A lone arginine stands at the edge of this site, near the end of a helix rich in alanines, whose small side chains leave a shallow, greasy surface beside a stretch of sheet. The target is a GAF and ANTAR domain-containing protein from Streptomyces, possibly just one domain of it.

Target sequence: MDAATLSLFTDTPHRQLLCATSDAALRLERLQFGLGEGPCVTAAREGAQVIVGDLRHDLSAWPLFGPCAQEQLTDVGAIYAFPLFSDTGSTLGTADLLCHRPLAPDPDAVEAAALAVRAASGALMRTFRETVVEGSSDLPPWEPEDILDSYWGLTHIAVSATAGALGITDDEALARLRARAFGTGRSLPDVANDVIADPVGWEKDAR

The starting binder, a 70-residue minibinder: MRRDDLYKLAEEFIEEFSGMSPRDAIKLLTYYLTPDELDEIFEENGFDPREIIEFIAYLLFLIARILFDR

The predicted pose of the binder on its target:
């Protein structure tokens, strides 16, 4: 394995990136969040590990993520996504492990990695809750400072503003932002900036 | 504490996992992730809670490397 990510609330508008150990890992997280689709989204939604041993051939399950990953994640050959489980058994997040080259899954190594993720889940959740309870407002705890407002913070603000302005759910609002970003070839933060500037009228192309 | 010092510490911990079976490696990881052991690591190195989360994440990554690169 060459890099990893950890996130909470993975298949929700409130997704929190806890850590990304490389630039490739960060790009993988951003692509999946921007599209609402990918191996970690499937792992969170289904509560089961998702093993992609060769990104050149094994992405047919993701009609948006697959083509985008082949263009934007050319330095990623394999992705193994593991759900993070709460003490009640619900999926609270995901761990993505990635390799730069294709890696055929060894069943024993995959089983052991799933156990390692489970062992870490309780400690991560306990420490995360302690961080939130302390009420640190200086920085969101998990993204690098230099990119913090460009992806997660702006998007969360824009989702809330759209939901409030249109009387729709956060899920529906995020889906509209994603559709705009995909349809115009723009990043999710760029669309979020338009929303913040004009929450009622940002969909003016539909007018 | 800087991120480089955090990663170096995690790499020192991983040396104890060298040559272990996957079962023994998971048992040792679980021991280090107990509240008492994490609090000791926090106190000895002056980590704040964000740094502890990064440490756990990086330790998990290094264990995954060992499991898949054996």
């Amino acid at each position: 394995m060459d890099a990893a990510t950890l996130s909470l609330f993975t298949d929700t508008p409130h997704r929190q990136l806890l850590c990304a150990t490389s630039d490739a890992a960060l790009r993988l997280e951003r692509l999946q969040f921007g599209l609402g689709e990918g191996p970690c989204v499937t792992a969170a939604r289904e509560g089961a590990q998702v093993i992609v041993g060769d990104l050149r051939h094994d992405l047919s399950a993701w009609p948006l993520f697959g083509p985008c990953a082949q263009e934007q994640l050319t330095d990623v050959g394999a992705i193994y996504a593991f759900p993070l489980f709460s003490d009640t058994g619900s999926t609270l997040g995901t761990a993505d492990l990635l390799c730069h080259r294709p890696l055929a899954p060894d069943p024993d190594a995959v089983e052991a990695a799933a156990l390692a993720v489970r062992a870490a889940s309780g400690a991560l959740m306990r420490t995360f809750r302690e961080t939130v309870v302390e009420g640190s407002s200086d920085l969101p705890p998990w993204e690098p400072e230099d990119i913090l407002d460009s992806y997660w913070g702006l998007t969360h603000i824009a989702v809330s503003a759209t939901a409030g302005a249109l009387g729709i759910t956060d899920d529906e609002a995020l889906a509209r932002l994603r559709a705009r970003a995909f349809g115009t070839g723009r990043s999710l933060p760029d669309v979020a900036n338009d929303v913040i500037a004009d929450p009622v009228g940002w969909e003016k192309d539909a007018r | 504490m800087r991120r480089d010092d955090l990663y170096k510490l995690a790499e020192e911990f991983i040396e104890e996992f060298s040559g272990m079976s996957p079962r023994d490696a998971i048992k040792l990881l679980t021991y280090y992730l107990t509240p008492d052991e994490l609090d000791e690591i926090f106190e000895e190195n002056g980590f704040d809670p964000r740094e502890i989360i990064e440490f756990i994440a990086y330790l998990l990554f290094l264990i995954a490397r060992i499991l898949f690169d054996r």

Every structure and binding outcome here comes from computation, not measurement. Each round mutates the baseline, the best binder so far, and is judged against it.

The binder meets the target mainly through its second and fourth helices. On the fourth, I56 touches the target's A123 and L124, while F68 nestles among M1, Y80, L103, A109, V110 and A113. Do I56V and F68M together improve predicted binding, or are they a liability? They are a liability. V56 trades A123 for A120, and M68 loses L103 and A113. Both probably fill their spaces less well, though their effects cannot be separated.

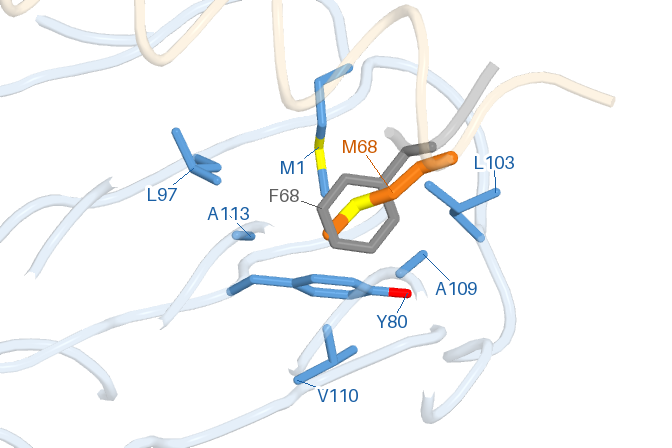
F68M among the target's M1, Y80, L103, A109, V110 and A113, with the old side chain gray, the new one orange and target residues blue. In every panel, a dashed line is a polar contact in that particular model; a bond that most other predictions lack is treated as absent in the text.

Does F68K alone, replacing the ring in that same pocket, weaken predicted binding? Yes, severely. No reliable bound arrangement emerges. The likely trouble is that lysine gives up a broad nonpolar face and brings a charge into greasy surroundings.

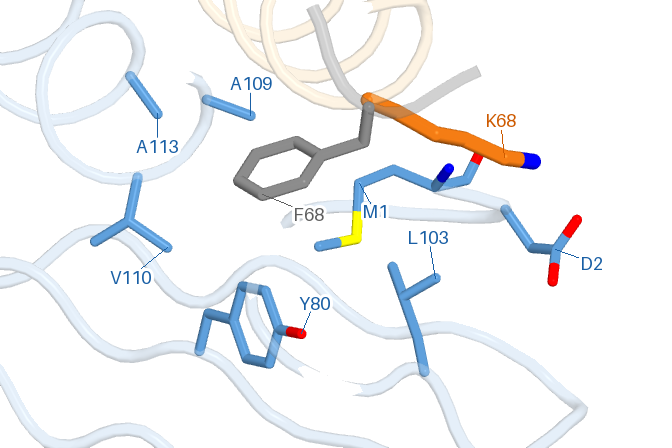
F68K, laid onto the baseline's pose, near the target's M1, Y80, L103 and V110.

The binder's L33, on its second helix, covers the target's A119, A120 and A123, and its backbone hydrogen-bonds to R126. Would L33G strengthen the modelled grip? No, it weakens it. Glycine keeps no lasting contact. It probably leaves the alanines uncovered, and may also loosen the helix.

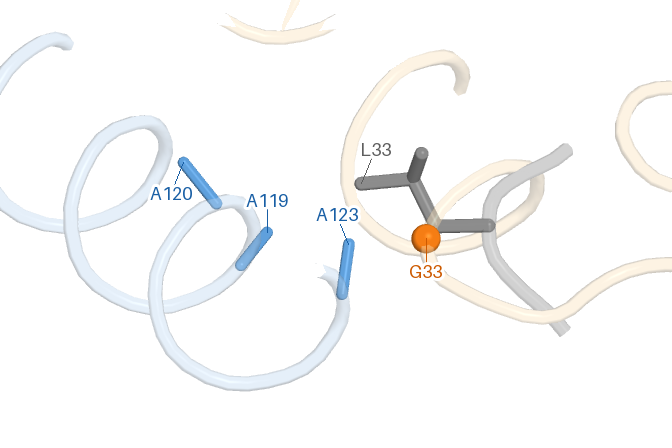
L33G opposite the target's A119, A120 and A123.

On the fourth helix, the binder's I52 touches only the target's T127. Does the I52L variant retain less predicted affinity than the baseline? No, it retains about the same, and the baseline stays. Leucine also rests on T127, so this peripheral spot seems indifferent to where the side chain branches.

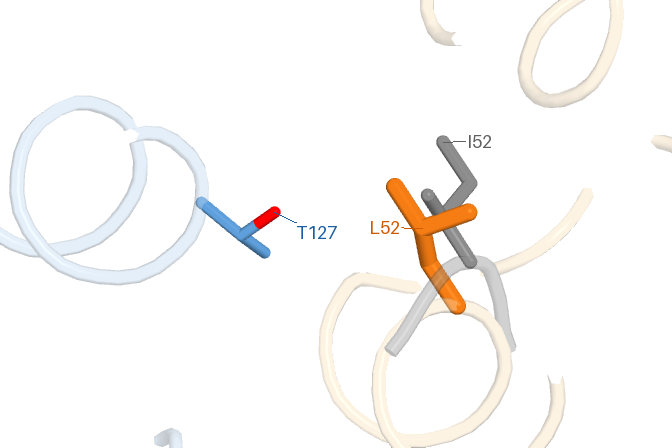
I52L beside the target's T127.

Farther along, the binder's A57 faces the target's strand residues L6 and C19. Does predicted binding survive A57K intact? No, it weakens drastically, and the binder finds no convincing placement. A long, charged side chain probably cannot fit where a methyl group sits against the sheet.

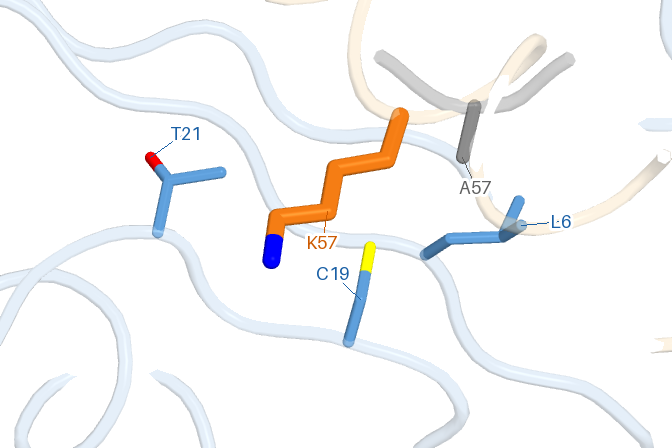
A57K with the target's L6, C19 and T21.

The binder's L38, on the third helix, only grazes the target's A123 and R126, while L60, on the fourth, lies against A116 and V117. Do L38F and L60F improve predicted binding, or are they a liability? They are a serious liability. Yet F38 settles against both its neighbours, and F60 adds the target's A4, A95 and L97. The contacts alone do not explain the drop, though either ring might crowd a close fit.

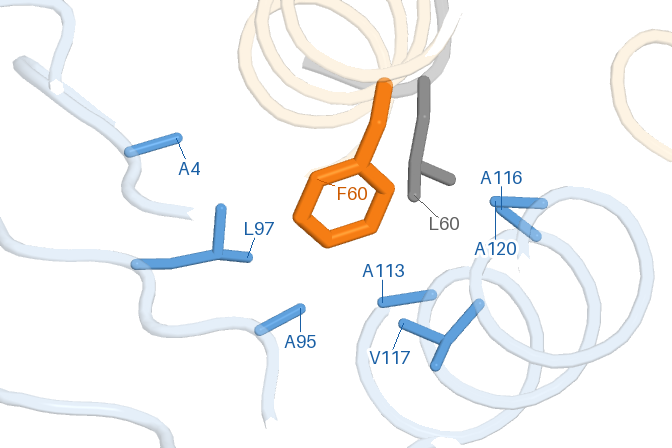
L60F among the target's A4, A95, L97, A116 and V117.

On the second helix, the binder's P22 skims the target's A112, and L29 touches A116. Do P22L and L29S weaken predicted binding? No, it looks essentially unaffected, and neither mutation is kept. L22 reaches the target's D108 and A109, while S29 loses steady contact. Either the gain offsets the loss, or leucine at 29 contributes little.

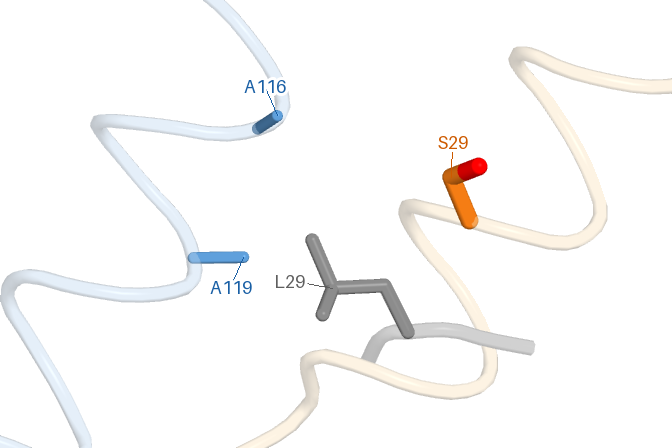
L29S opposite the target's A116 and A119.

Would L29W, enlarging that same side chain over the target's A116, strengthen the modelled grip? Yes, it does, and this variant becomes the baseline. W29 still lies on A116 and now hydrogen-bonds to its backbone. Tryptophan may suit this spot because its flat ring covers a small residue while its NH reaches the main chain, which leucine cannot do and serine is probably too short to do.

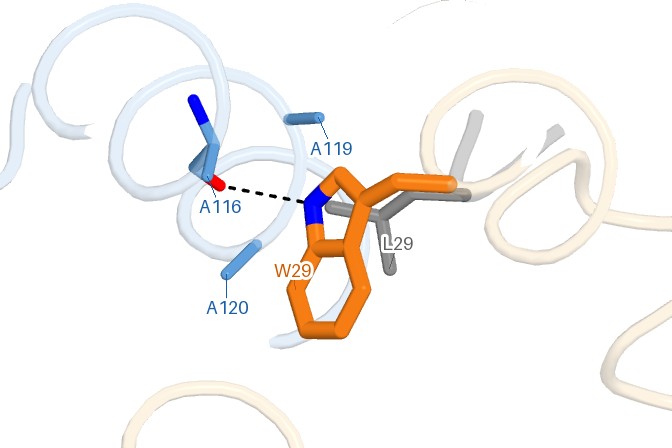
L29W over the target's A116, A119 and A120.

The binder's P22 still only brushes the target's A112, whereas I53, on the fourth helix, touches L18, L124, T127, F128 and W142. Does a variant with P22R and I53R retain less predicted affinity than the baseline? No, it holds more, and both mutations join W29 in the baseline. R22 forms a salt bridge with the target's D106 and lies across A109 and A112. R53 gives up W142 but keeps the other contacts and hydrogen-bonds to T127. Each arginine seems to pack with its nonpolar stem and bond with its tip, but neither can be credited alone.

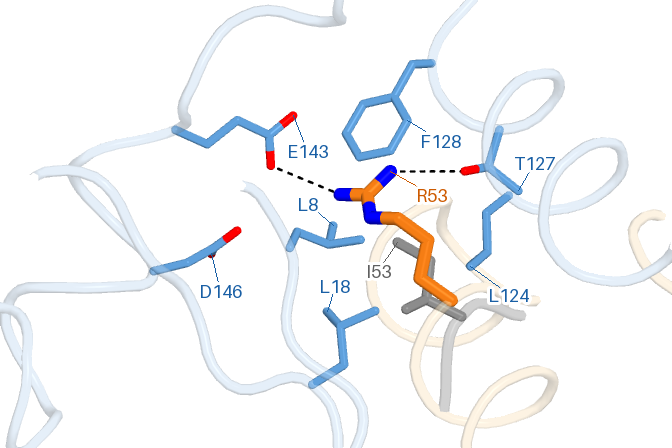
I53R with the target's L18, L124, T127 and F128.

Midway along the fourth helix, the binder's L60 now touches the target's A116, V117 and A120, and F61 covers D2, A3, A4 and T21. Does predicted binding survive L60E and F61I intact? No, it weakens sharply, leaving no trustworthy model of the complex. Burying a carboxylate among nonpolar residues is a plausible cause, although losing the ring may also matter.

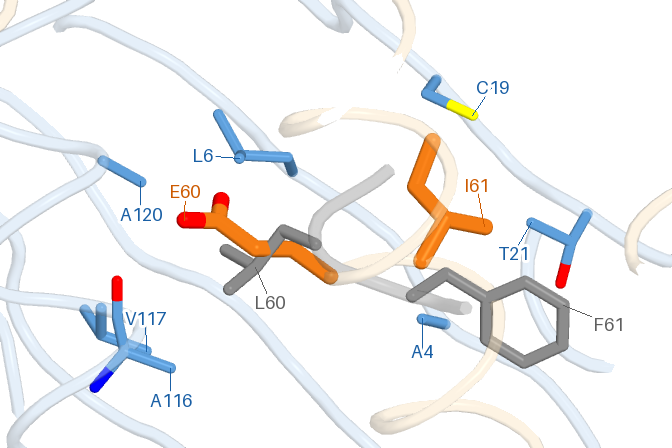
L60E and F61I, laid onto the baseline's pose, near the target's A4, T21, A116, V117 and A120.

The binder's R53 lies on the target's L18, L124 and F128 and bonds to T127, while F68 occupies the pocket around M1, Y80 and V110. Do R53L and F68W improve predicted binding, or are they a liability? They are a major liability. L53 picks up the target's W142 but cannot make the hydrogen bond, and W68 adds L103 while the binder's R65 leaves M1. The lost bond or an oversized ring could be responsible.

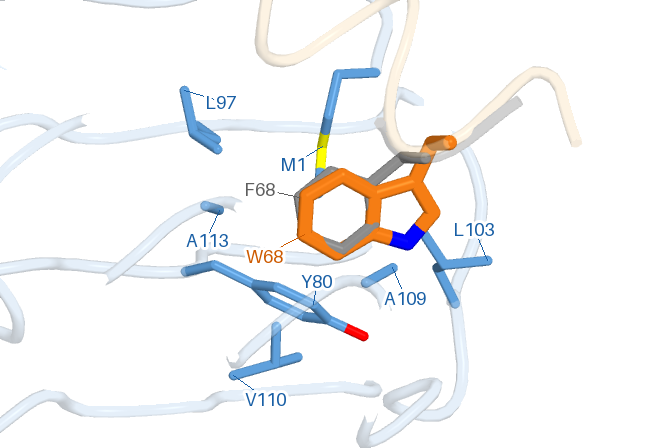
F68W among the target's M1, Y80, L103, A109, V110 and A113.

On the third helix, the binder's D39 forms a salt bridge with that edge arginine, the target's R126. Does D39Y weaken predicted binding? Yes, greatly. Y39 leans on the target's R126, T127 and E130, and the binder shifts, with R22 leaving A109 and A112. The binder's D36 takes over the salt bridge, so the bulky ring's disturbance of the fit may matter as much as the missing charge.

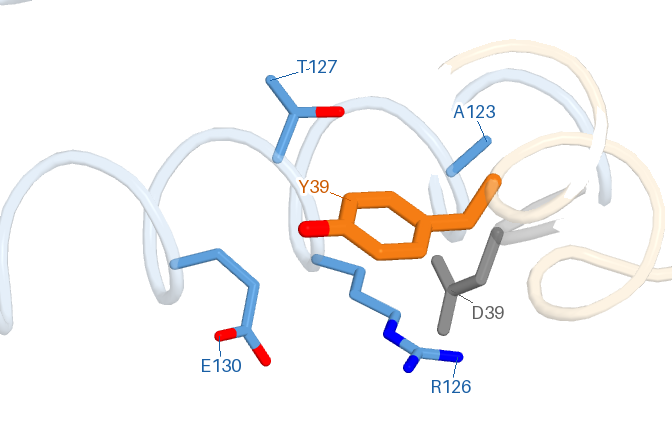
D39Y near the target's R126, T127 and E130, with the old binder laid onto the new pose.

Near the end of the fourth helix, the binder's L67 touches the target's A112 and A113. Would L67M strengthen the modelled grip? No, it stays roughly where it was, and leucine is kept. M67 holds only A112, suggesting that another nonpolar side chain of similar size is enough here.

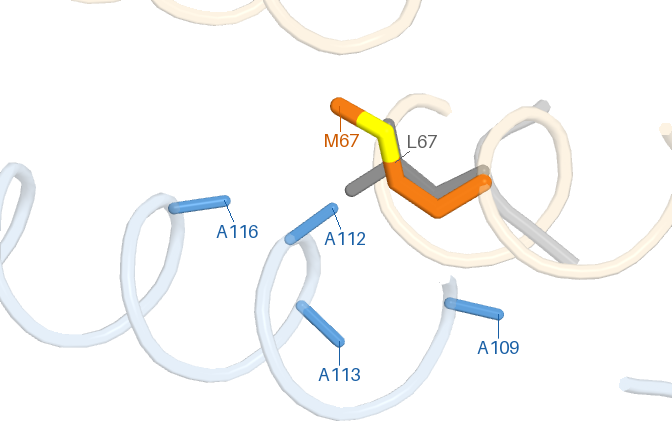
L67M beside the target's A112 and A113.

The binder's R22 pairs with the target's D106 and covers A109 and A112, while F61 spans D2, A3, A4 and T21. Does a variant with R22N and F61L retain less predicted affinity than the baseline? Yes, much less. N22 has no stable partner, and L61 gains the target's M1 but loses A4 and T21. The binder moves, and its W29 comes away from A116. Either shortened side chain could set off that slip.

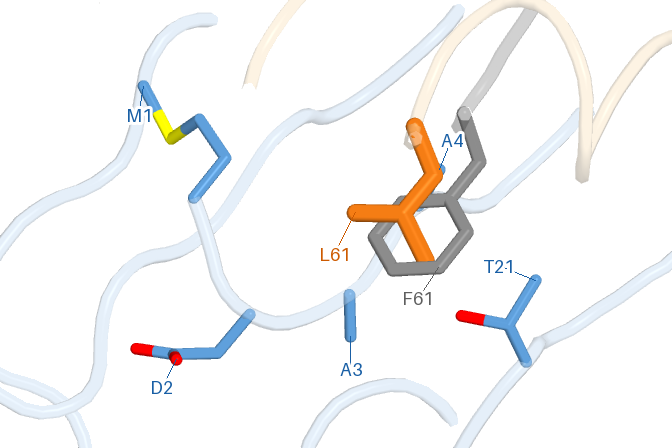
F61L with the target's M1, D2, A3, A4 and T21.

The binder's L33 covers the target's A119, A120 and A123, and L60 meets A116, V117 and A120. Does predicted binding survive L33A and L60A intact? No, it weakens. A33 keeps A119 and makes a backbone hydrogen bond to R126, while A60 scarcely reaches A120. The binder's W29 spreads onto A119 and A120, but apparently cannot replace the lost bulk.

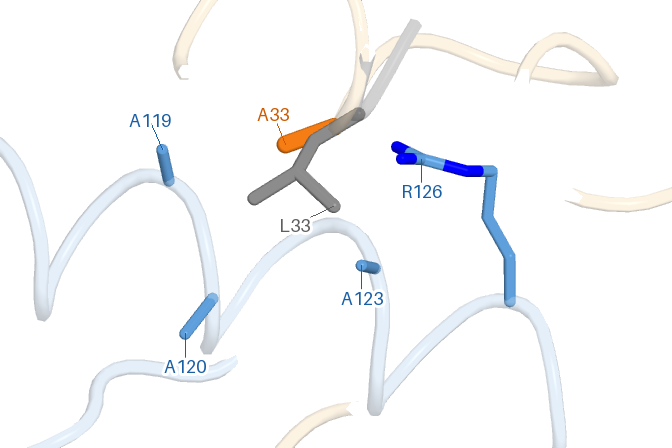
L33A opposite the target's A119, A120, A123 and R126.

The best design overall carries P22R, L29W and I53R, and is predicted to bind far better than the start, with a confidently modelled interface.

Its sequence: MRRDDLYKLAEEFIEEFSGMSRRDAIKLWTYYLTPDELDEIFEENGFDPREIREFIAYLLFLIARILFDR

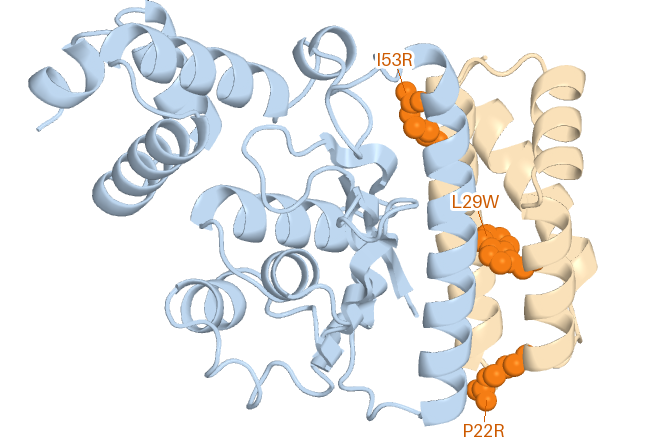
The whole final complex, with the target pale blue, the binder pale orange and the side chains that differ from the start as orange spheres.

The predictions favor a binder that covers the target's alanine-rich helix and neighbouring sheet with closely fitted nonpolar side chains. That means leucine at binder position 33, tryptophan at 29 to bond with the target's A116 backbone, a small residue at 57, and phenylalanine in the pocket at 68. I56, L60 and F61 also look worth keeping, though each was changed only alongside another mutation. Positions 52 and 67 tolerate similar nonpolar substitutes.

Around this core, the predictions favor aspartate at binder position 39, facing the target's R126, and arginines at 22 and 53, introduced together, reaching D106 and T127. They disfavor charges in the core, stripping the leucines that cover the alanines, and adding rings simply to touch more of the target.